The binder covers a mostly helical, largely hydrophobic surface of a BlaI/MecI/CopY family transcriptional regulator, where leucines, methionines and aromatic rings lie among a few charged side chains. The structures and rankings here all come from a predictive model, so every effect on binding is at best an informed guess and none is a measurement.

Target sequence: MAGKPASSLTDNEWFLMNIVWELKRCAARDACKLAEERHGWAASTTKTYLSRLVEKGRLKATRIGNSFLYEPKSSLGASLREAADQLLEKMPGAFGGPLLAYMIGKTPLGADDVAALRKVLEEAEDDPDDGGGRP

Starting design, a minibinder of 91 residues: SYEEEIEELFEELYEAYEEGDEEGFAETFRELLELEDEIEEDPEEGEEYERLFDRLIFEVMDKMFEKSGARREFRPFIRMLKGAIKFYEEN

The two are predicted to dock like this:
Amino acid sequence: MAGKPASSLTDNEWFLMNIVWELKRCAARDACKLAEERHGWAASTTKTYLSRLVEKGRLKATRIGNSFLYEPKSSLGASLREAADQLLEKMPGAFGGPLLAYMIGKTPLGADDVAALRKVLEEAEDDPDDGGGRP
Amino acid sequence: SYEEEIEELFEELYEAYEEGDEEGFAETFRELLELEDEIEEDPEEGEEYERLFDRLIFEVMDKMFEKSGARREFRPFIRMLKGAIKFYEEN
């Protein structure tokens, strides 16, 4: 029986990831403030999700003095690439790829993130099975 | 004016997906992009039809990913893009 890969994030976990991506780096207090303003979360709820995201490898926590500073382990663009890969495993790239590319083009991402996503979409169409050497 | 044409093309797009018609899908999507470019040049109607375009794109994608069993994977993608795809997340 095939083992399960690491589970994907829940909707609530994605909400918090967006807050941390927006803040780039934040103390728990900063994330808690935005989560309360936007989603009505109690601070304890937000702190629980921060811990879960660290455990799932989506955030890293760095000790700064007596506090922790949280930041994403992967950029928003890299995370979109990962999500797009998962979507394209369930749908032929000829259908999903163009629509995903259109949506990404409407997103206020930085140029580096756009380039990385475009490369993933192009590679999914051109060379899906390249197991060759590693220079 | 453009409303009927847009809606018909999005219906064709979804039908091509349902039939597995990759070439038809690519052609229809190209026609949609050409129509979007034409609409953007119209100073009176461009904004209204751009919103219709965005709505219909999301509706087609939502149907496609639900039918393929990938809607669970699609919603996180939308969450990450929510600033650009606001109408899908209005509620």

At the start, the binder's first two helices lie over target Met91, Phe95, Leu99 and Tyr102. Its third helix runs from target Lys106 past Met103 to Leu87, and its fourth reaches target Leu80, Ala83 and Trp14. Each trial mutates the parent sequence, meaning the best design so far, and is ranked against it. Mutations always refer to the binder.

Trial 1 makes E36L in helix 2 and is predicted to be helpful. Binder Glu36 rests against target Tyr102, hydrogen bonds to it and forms a salt bridge with target Lys106. Leucine gives up the polar interactions but stays against the ring, which binder Phe53 now also meets, while binder Leu81 leaves target Thr107. A nonpolar surround may suit this tyrosine better than a carboxylate, which is costly to shield from water. E36L enters the parent sequence.

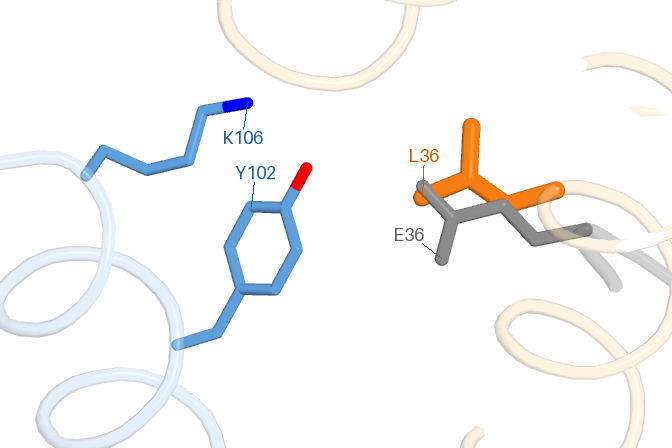
E36L beside target Tyr102 and Lys106, with the old side chain in gray, the new one in orange and target residues in blue. Here and below, any dashes link polar atoms that lie close in one sampled model; the text follows the consensus of the predictions, so the two can differ.

Trial 2, L13Y + L36F, ranks far lower. In the parent sequence, Leu13 of helix 1 only grazes target Leu99, and binder Leu36 lies on target Tyr102. The variant cannot be placed reliably on the target. Either larger ring might crowd its surroundings, but their effects cannot be separated.

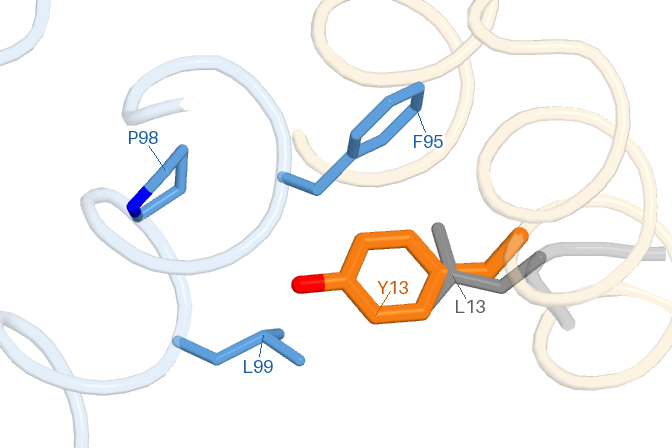
L13Y overlaid on the parent's pose, near target Phe95, Pro98 and Leu99.

Trial 3 combines M80F + Y88W and is predicted to be harmless, with no real change in rank. At binder position 80 in helix 4, phenylalanine keeps target Trp14, Leu76 and Leu80 but trades Trp21 and Ser79 for Asn18. In the binder's terminal loop, Tyr88 touches target Pro108, whereas tryptophan finds no lasting partner. Gains and losses may cancel, and neither mutation is kept.

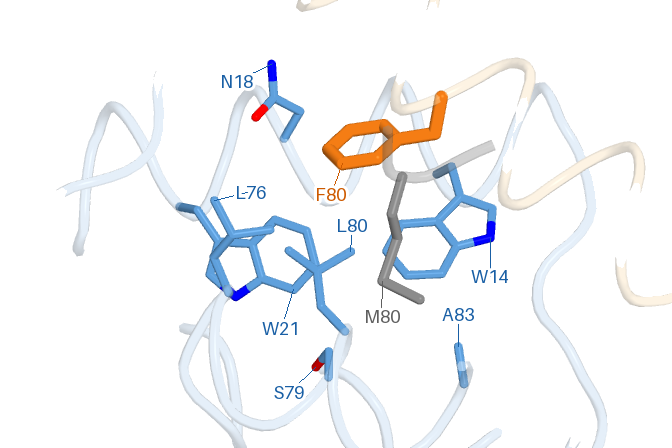
M80F among target Trp14, Asn18, Trp21, Leu76 and Leu80.

In trial 4, F58Y ranks about level with the parent sequence. Binder Phe58 in helix 3 sits against target Met103, which the more polar tyrosine only brushes. Elsewhere, binder Arg75 gains a salt bridge to target Asp11 and binder Leu81 regains target Thr107, perhaps compensating. The parent sequence stays unchanged.

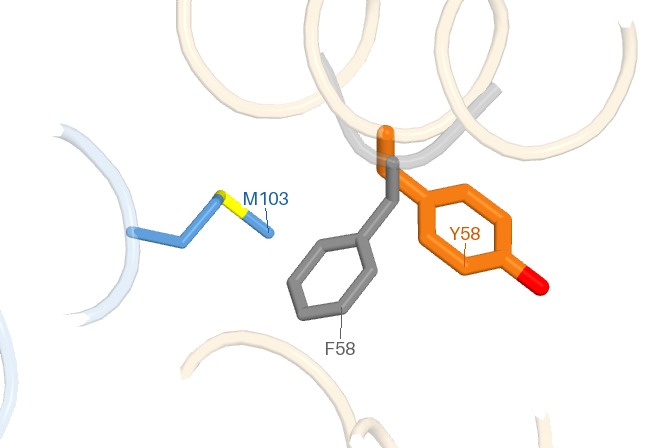
F58Y next to target Met103.

Trial 5, E22D + L81F, is predicted to be very harmful. Binder Glu22 in helix 2 lies along target Ala94 and Phe95, and binder Leu81 in helix 4 meets target Leu80 and Met103. No dependable arrangement emerges for the variant. Aspartate may be too short or phenylalanine too bulky, and either could be responsible.

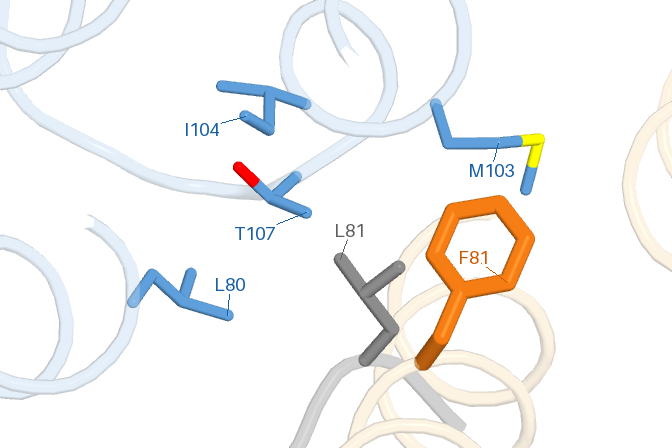
L81F superimposed on the parent's pose, with target Leu80, Met103, Ile104 and Thr107.

With F25M + D54Q, trial 6 ranks much lower. Binder Phe25 in helix 2 covers target Phe95 and Leu99, while binder Asp54 in helix 3 hydrogen bonds to target Tyr102 and pairs with target Lys106. The mutations remove a flat ring and a negative charge together. Both losses could matter, but the new complex is too uncertain to interpret.

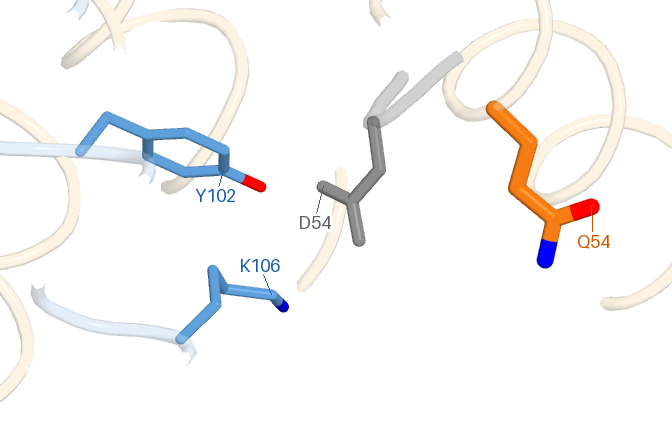
D54Q laid over the parent's pose, beside target Tyr102 and Lys106.

Trial 7 introduces F29L + F74I and ranks far lower. Binder Phe29 in helix 2 spans target Pro98, Leu99 and Tyr102, and binder Phe74 in helix 4 rests on target Leu87. Although both replacements are hydrophobic, the variant has no trustworthy placement, suggesting that size or ring shape matters at one or both sites.

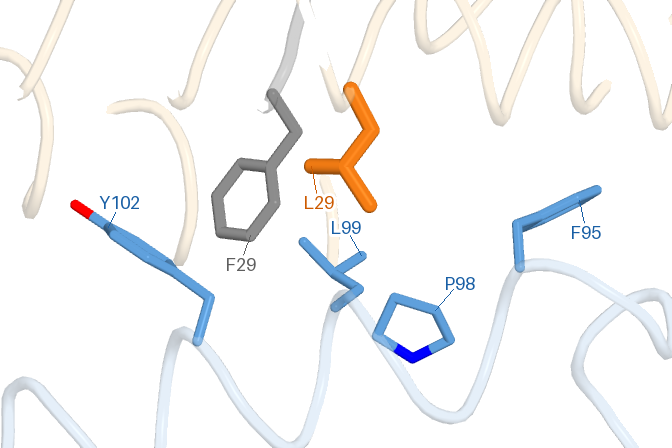
F29L facing target Phe95, Pro98, Leu99 and Tyr102.

Trial 8, F25Y + F58Y, is predicted to be harmless, ranking about the same. Binder Tyr25 stays on target Phe95 and adds a hydrogen bond to its backbone, but loses target Leu99. Binder Tyr58 has no persistent contact with target Met103. Since F58Y alone is neutral, position 25 appears to tolerate a hydroxyl on its ring. Neither mutation is carried forward.

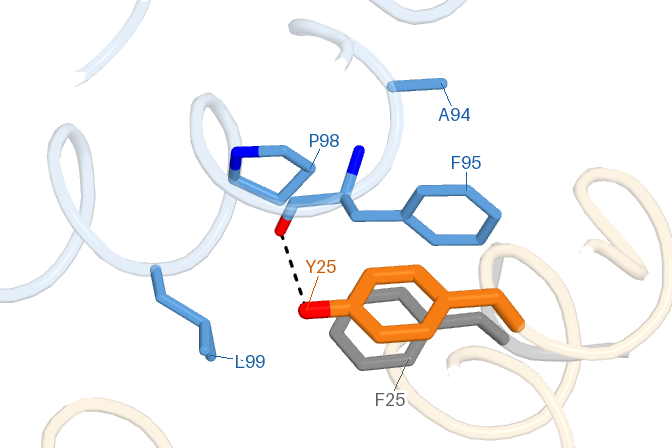
F25Y alongside target Ala94, Phe95, Pro98 and Leu99.

Trial 9 makes F53L in helix 3, which is predicted to be strongly harmful. Binder Phe53 lies against target Tyr102, and with leucine there the binder lacks a reliable position. This single mutation isolates the effect. Leucine probably cannot replace the aromatic contact, though the ring may also support the binder's own fold.

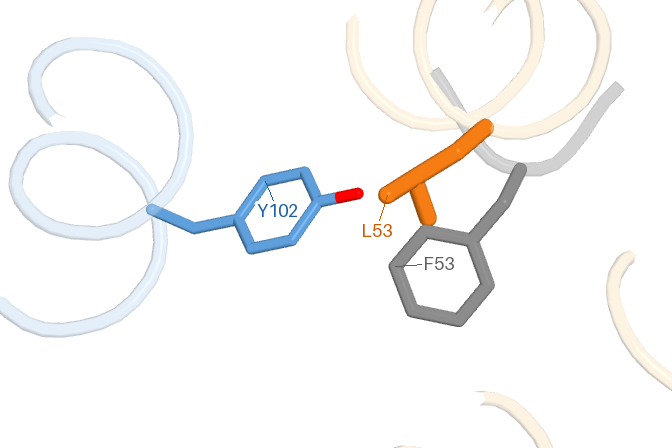
F53L overlaid on the parent's pose at target Tyr102.

In trial 10, F87H leaves the rank essentially unchanged. Binder Phe87, in the terminal loop, contacts target Glu22. Histidine instead skims target Lys106, which binder Ile85 also picks up. The loop position seems to contribute little in either arrangement, and the parent sequence keeps phenylalanine.

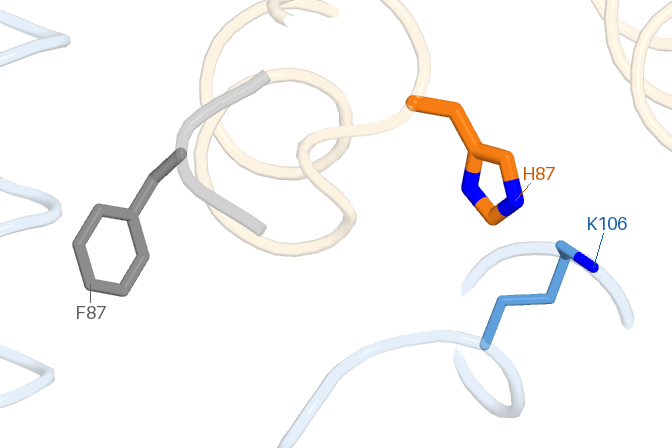
F87H near target Lys106, with the old binder superimposed on the new pose.

Trial 11, F65M + F77W, ranks lower. At binder position 65 in helix 3, methionine preserves the contacts with target Leu87 and Met91. At binder position 77 in helix 4, tryptophan keeps target Leu80, Ala83, Leu100 and Ile104, loses Ala84 and Leu87, and reaches Met103. The larger ring may fit this hydrophobic patch poorly, although the flexible methionine could also carry a cost.

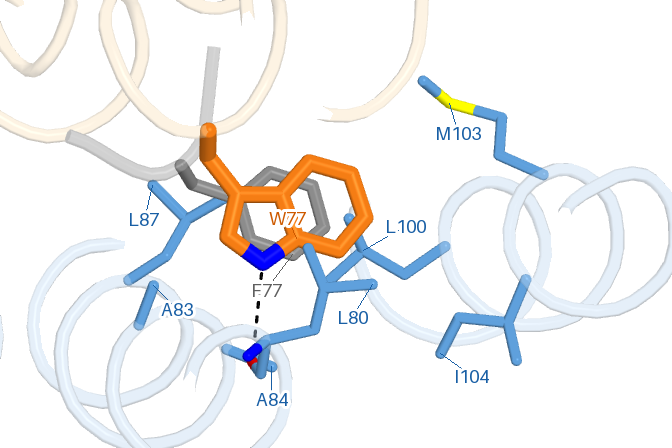
F77W amid target Leu80, Ala83, Leu87, Leu100, Met103 and Ile104.

A84L, in trial 12, is predicted to be harmful. Binder Ala84, late in helix 4, touches target Pro108, while leucine reaches target Leu76 instead. Binder Pro76 loses target Trp14, binder Arg79 loses its backbone hydrogen bond with target Asn18, and binder Phe58 leaves target Met103. The added bulk plausibly nudges the helix out of place.

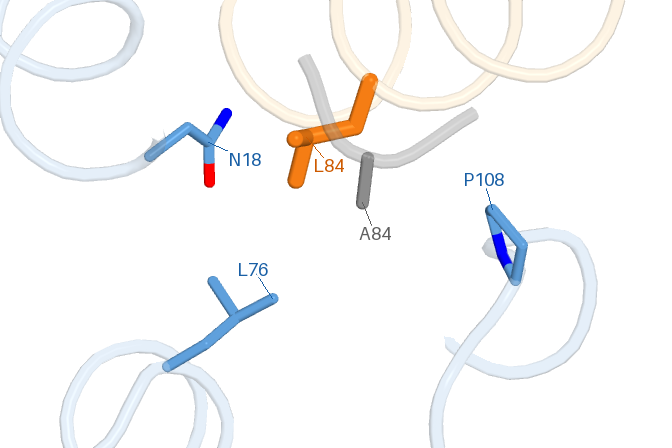
A84L with target Asn18, Leu76 and Pro108.

Trial 13 makes Y17H in helix 1 and ranks far lower. Binder Tyr17 covers target Met91 and Phe95, and the variant yields no convincing complex. Histidine is smaller and more polar, so it is probably a poor partner for these nonpolar side chains despite being aromatic.

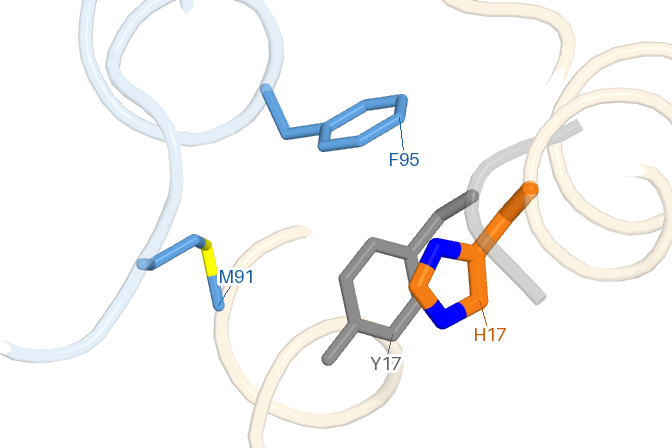
Y17H placed on the parent's pose, next to target Met91 and Phe95.

Trial 14, Y17N + M80Y, is predicted to be very harmful. Asparagine removes the binder's ring from target Met91 and Phe95, while tyrosine replaces the methionine nestled among target Trp14, Trp21 and Leu80. The new contacts cannot be established. Trials 3 and 13 make position 17 the likelier cause, without clearing M80Y.

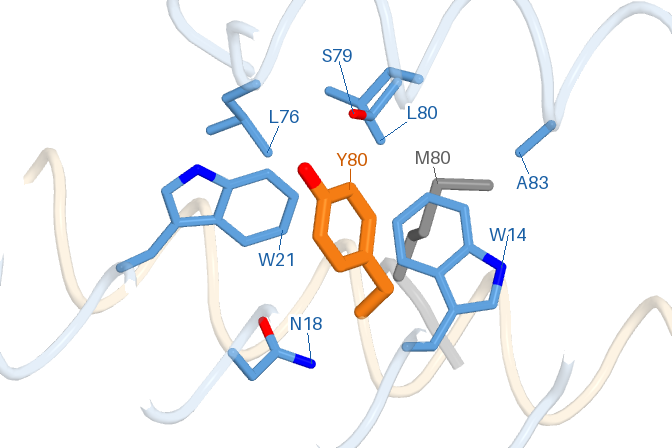
M80Y surrounded by target Trp14, Asn18, Trp21, Leu76 and Leu80.

Trial 15, A26Q + F77L, ranks far higher. Binder Ala26 in helix 2 has no consistent partner, but glutamine reaches target Ala94 and hydrogen bonds to the backbone of target Glu125. Binder Leu77 retains only target Ala83 and Leu100 from the broad patch that phenylalanine touches. Binder Ile57 gains target Leu99 and binder Phe74 gains target Gln86 and Lys90, while binder Met61 and Ala70 leave target Leu100 and Lys90, respectively. The smaller leucine may let neighboring side chains settle, and glutamine may add an anchor, but neither can be credited alone. Both join the parent sequence.

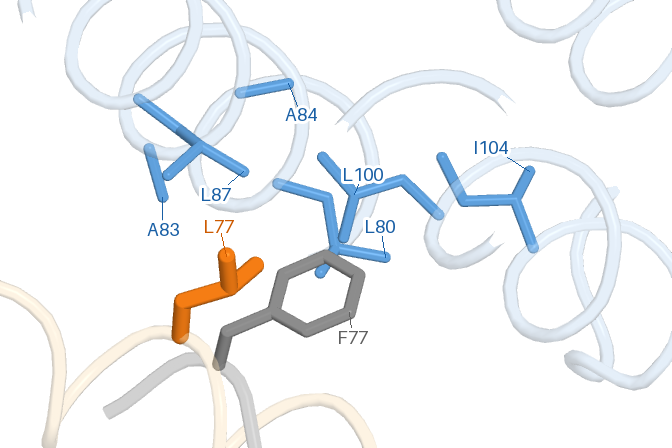
F77L among target Leu80, Ala83, Ala84, Leu87, Leu100 and Ile104.

Trial 16 puts P76E into helix 4 and is predicted to be harmful. Proline and glutamate both touch target Trp14, so the local contact does not explain the result. Farther away, some contacts form, but binder Tyr17, Ile57 and Phe58 lose target Met91, Leu99 and Met103, respectively. Proline's constrained backbone may help set how the binder sits.

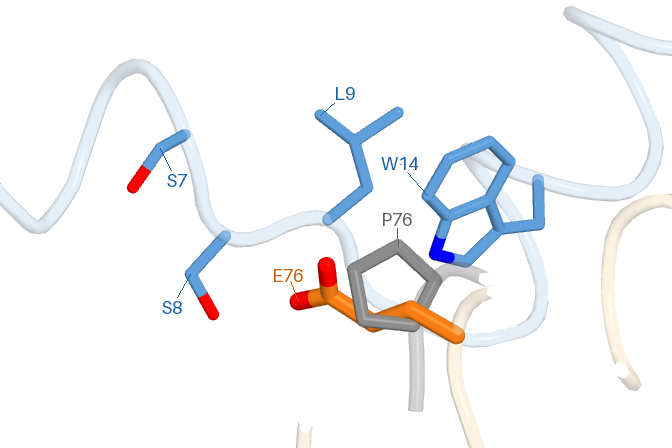
P76E near target Ser7, Ser8, Leu9 and Trp14.

In trial 17, I57M + P76E ranks much lower. Binder Ile57 in helix 3 bridges target Leu99, Tyr102 and Met103, and methionine loses the last of these. Binder Glu76 only grazes target Ser8 and Trp14, and the salt bridge from binder Glu50 to target Lys106 disappears. The drop exceeds that of P76E alone, suggesting that branched isoleucine fits better than flexible methionine.

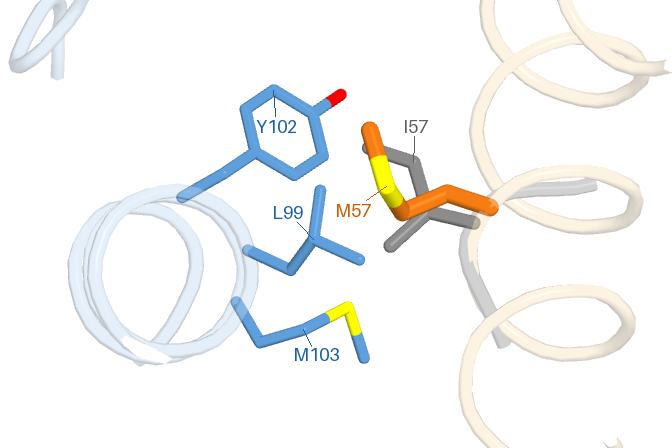
I57M beside target Leu99, Tyr102 and Met103, with the old binder overlaid on the new pose.

Trial 18, P76E + K86R, is predicted to be strongly harmful. Binder Glu76 still meets target Trp14. In the binder's terminal loop, Lys86 forms a salt bridge with target Glu22 while lying near target Arg38. Arginine loses the bridge yet remains near that positive charge. Repulsion without the offsetting attraction may explain why the pair fares worse than P76E alone.

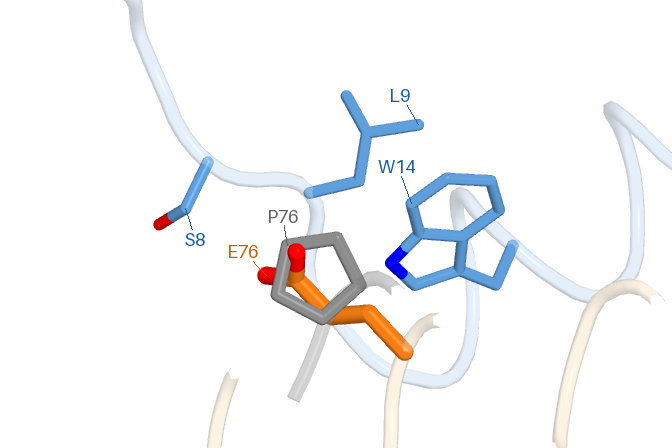
P76E with target Ser8, Leu9 and Trp14.

Trial 19 pairs F29M + K82P and ranks far lower. Binder Met29 keeps target Pro98 and Tyr102 but loses Leu99. Binder Lys82 has no stable partner, whereas proline touches target Pro108. The whole binder shifts, and its Ile57 and Phe58 come away from target Met103. Proline may distort helix 4, and losing the ring at position 29 could also contribute, as in trial 7.

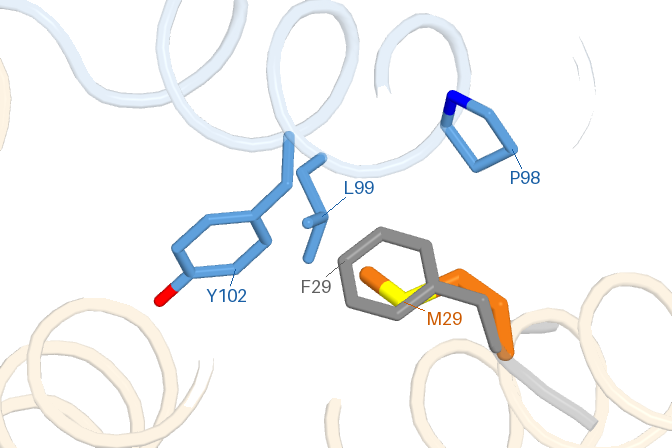
F29M against target Pro98, Leu99 and Tyr102.

The best design overall comes from trial 15 and carries A26Q + E36L + F77L. It ranks far higher than the starting design, and its interface is predicted with confidence.

Final sequence: SYEEEIEELFEELYEAYEEGDEEGFQETFRELLELLDEIEEDPEEGEEYERLFDRLIFEVMDKMFEKSGARREFRPLIRMLKGAIKFYEEN

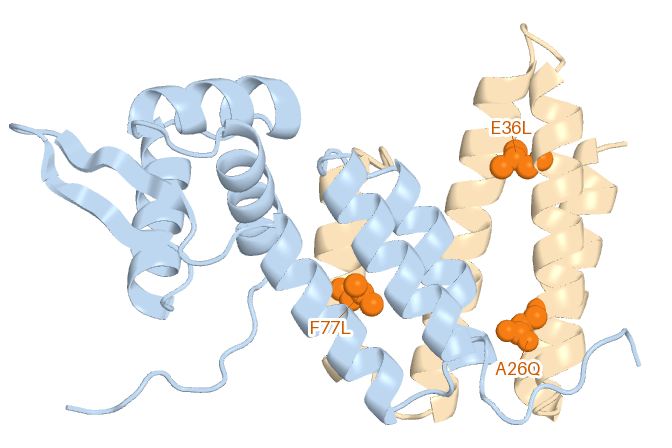
The whole final complex, with the target in pale blue, the binder in pale orange and side chains that differ from the start as orange spheres.

Against this target, the predictions favor a well-fitted hydrophobic cover over target Met91, Phe95, Leu99, Tyr102 and Met103. The clearest evidence is for the rings of binder Tyr17 and Phe53 and for leucine over glutamate at binder position 36. Paired mutations suggest, less firmly, keeping binder Phe29, branched Ile57, and phenylalanine or tyrosine at position 25. Along the binder's helix 4, the favored set is Phe74, Pro76, Leu77, Met80 and Leu81, with a small alanine at 84. Its Leu77 is supported only together with its Gln26.

Around that core, the top design matches charges: binder Glu50 and Asp54 with target Lys106, binder Glu73 with target Lys90, binder Arg79 with target Asp11, and binder Lys86 with target Glu22. Binder positions 58, 80, 87 and 88 tolerate some aromatic substitutions without gain. The predictions argue against shrinking the binder's rings at 17 and 53, enlarging its Ala84 to leucine or replacing its Pro76 with glutamate. More tentatively, they disfavor extra bulk at 36, 77 or 81, proline at 82 and arginine at 86.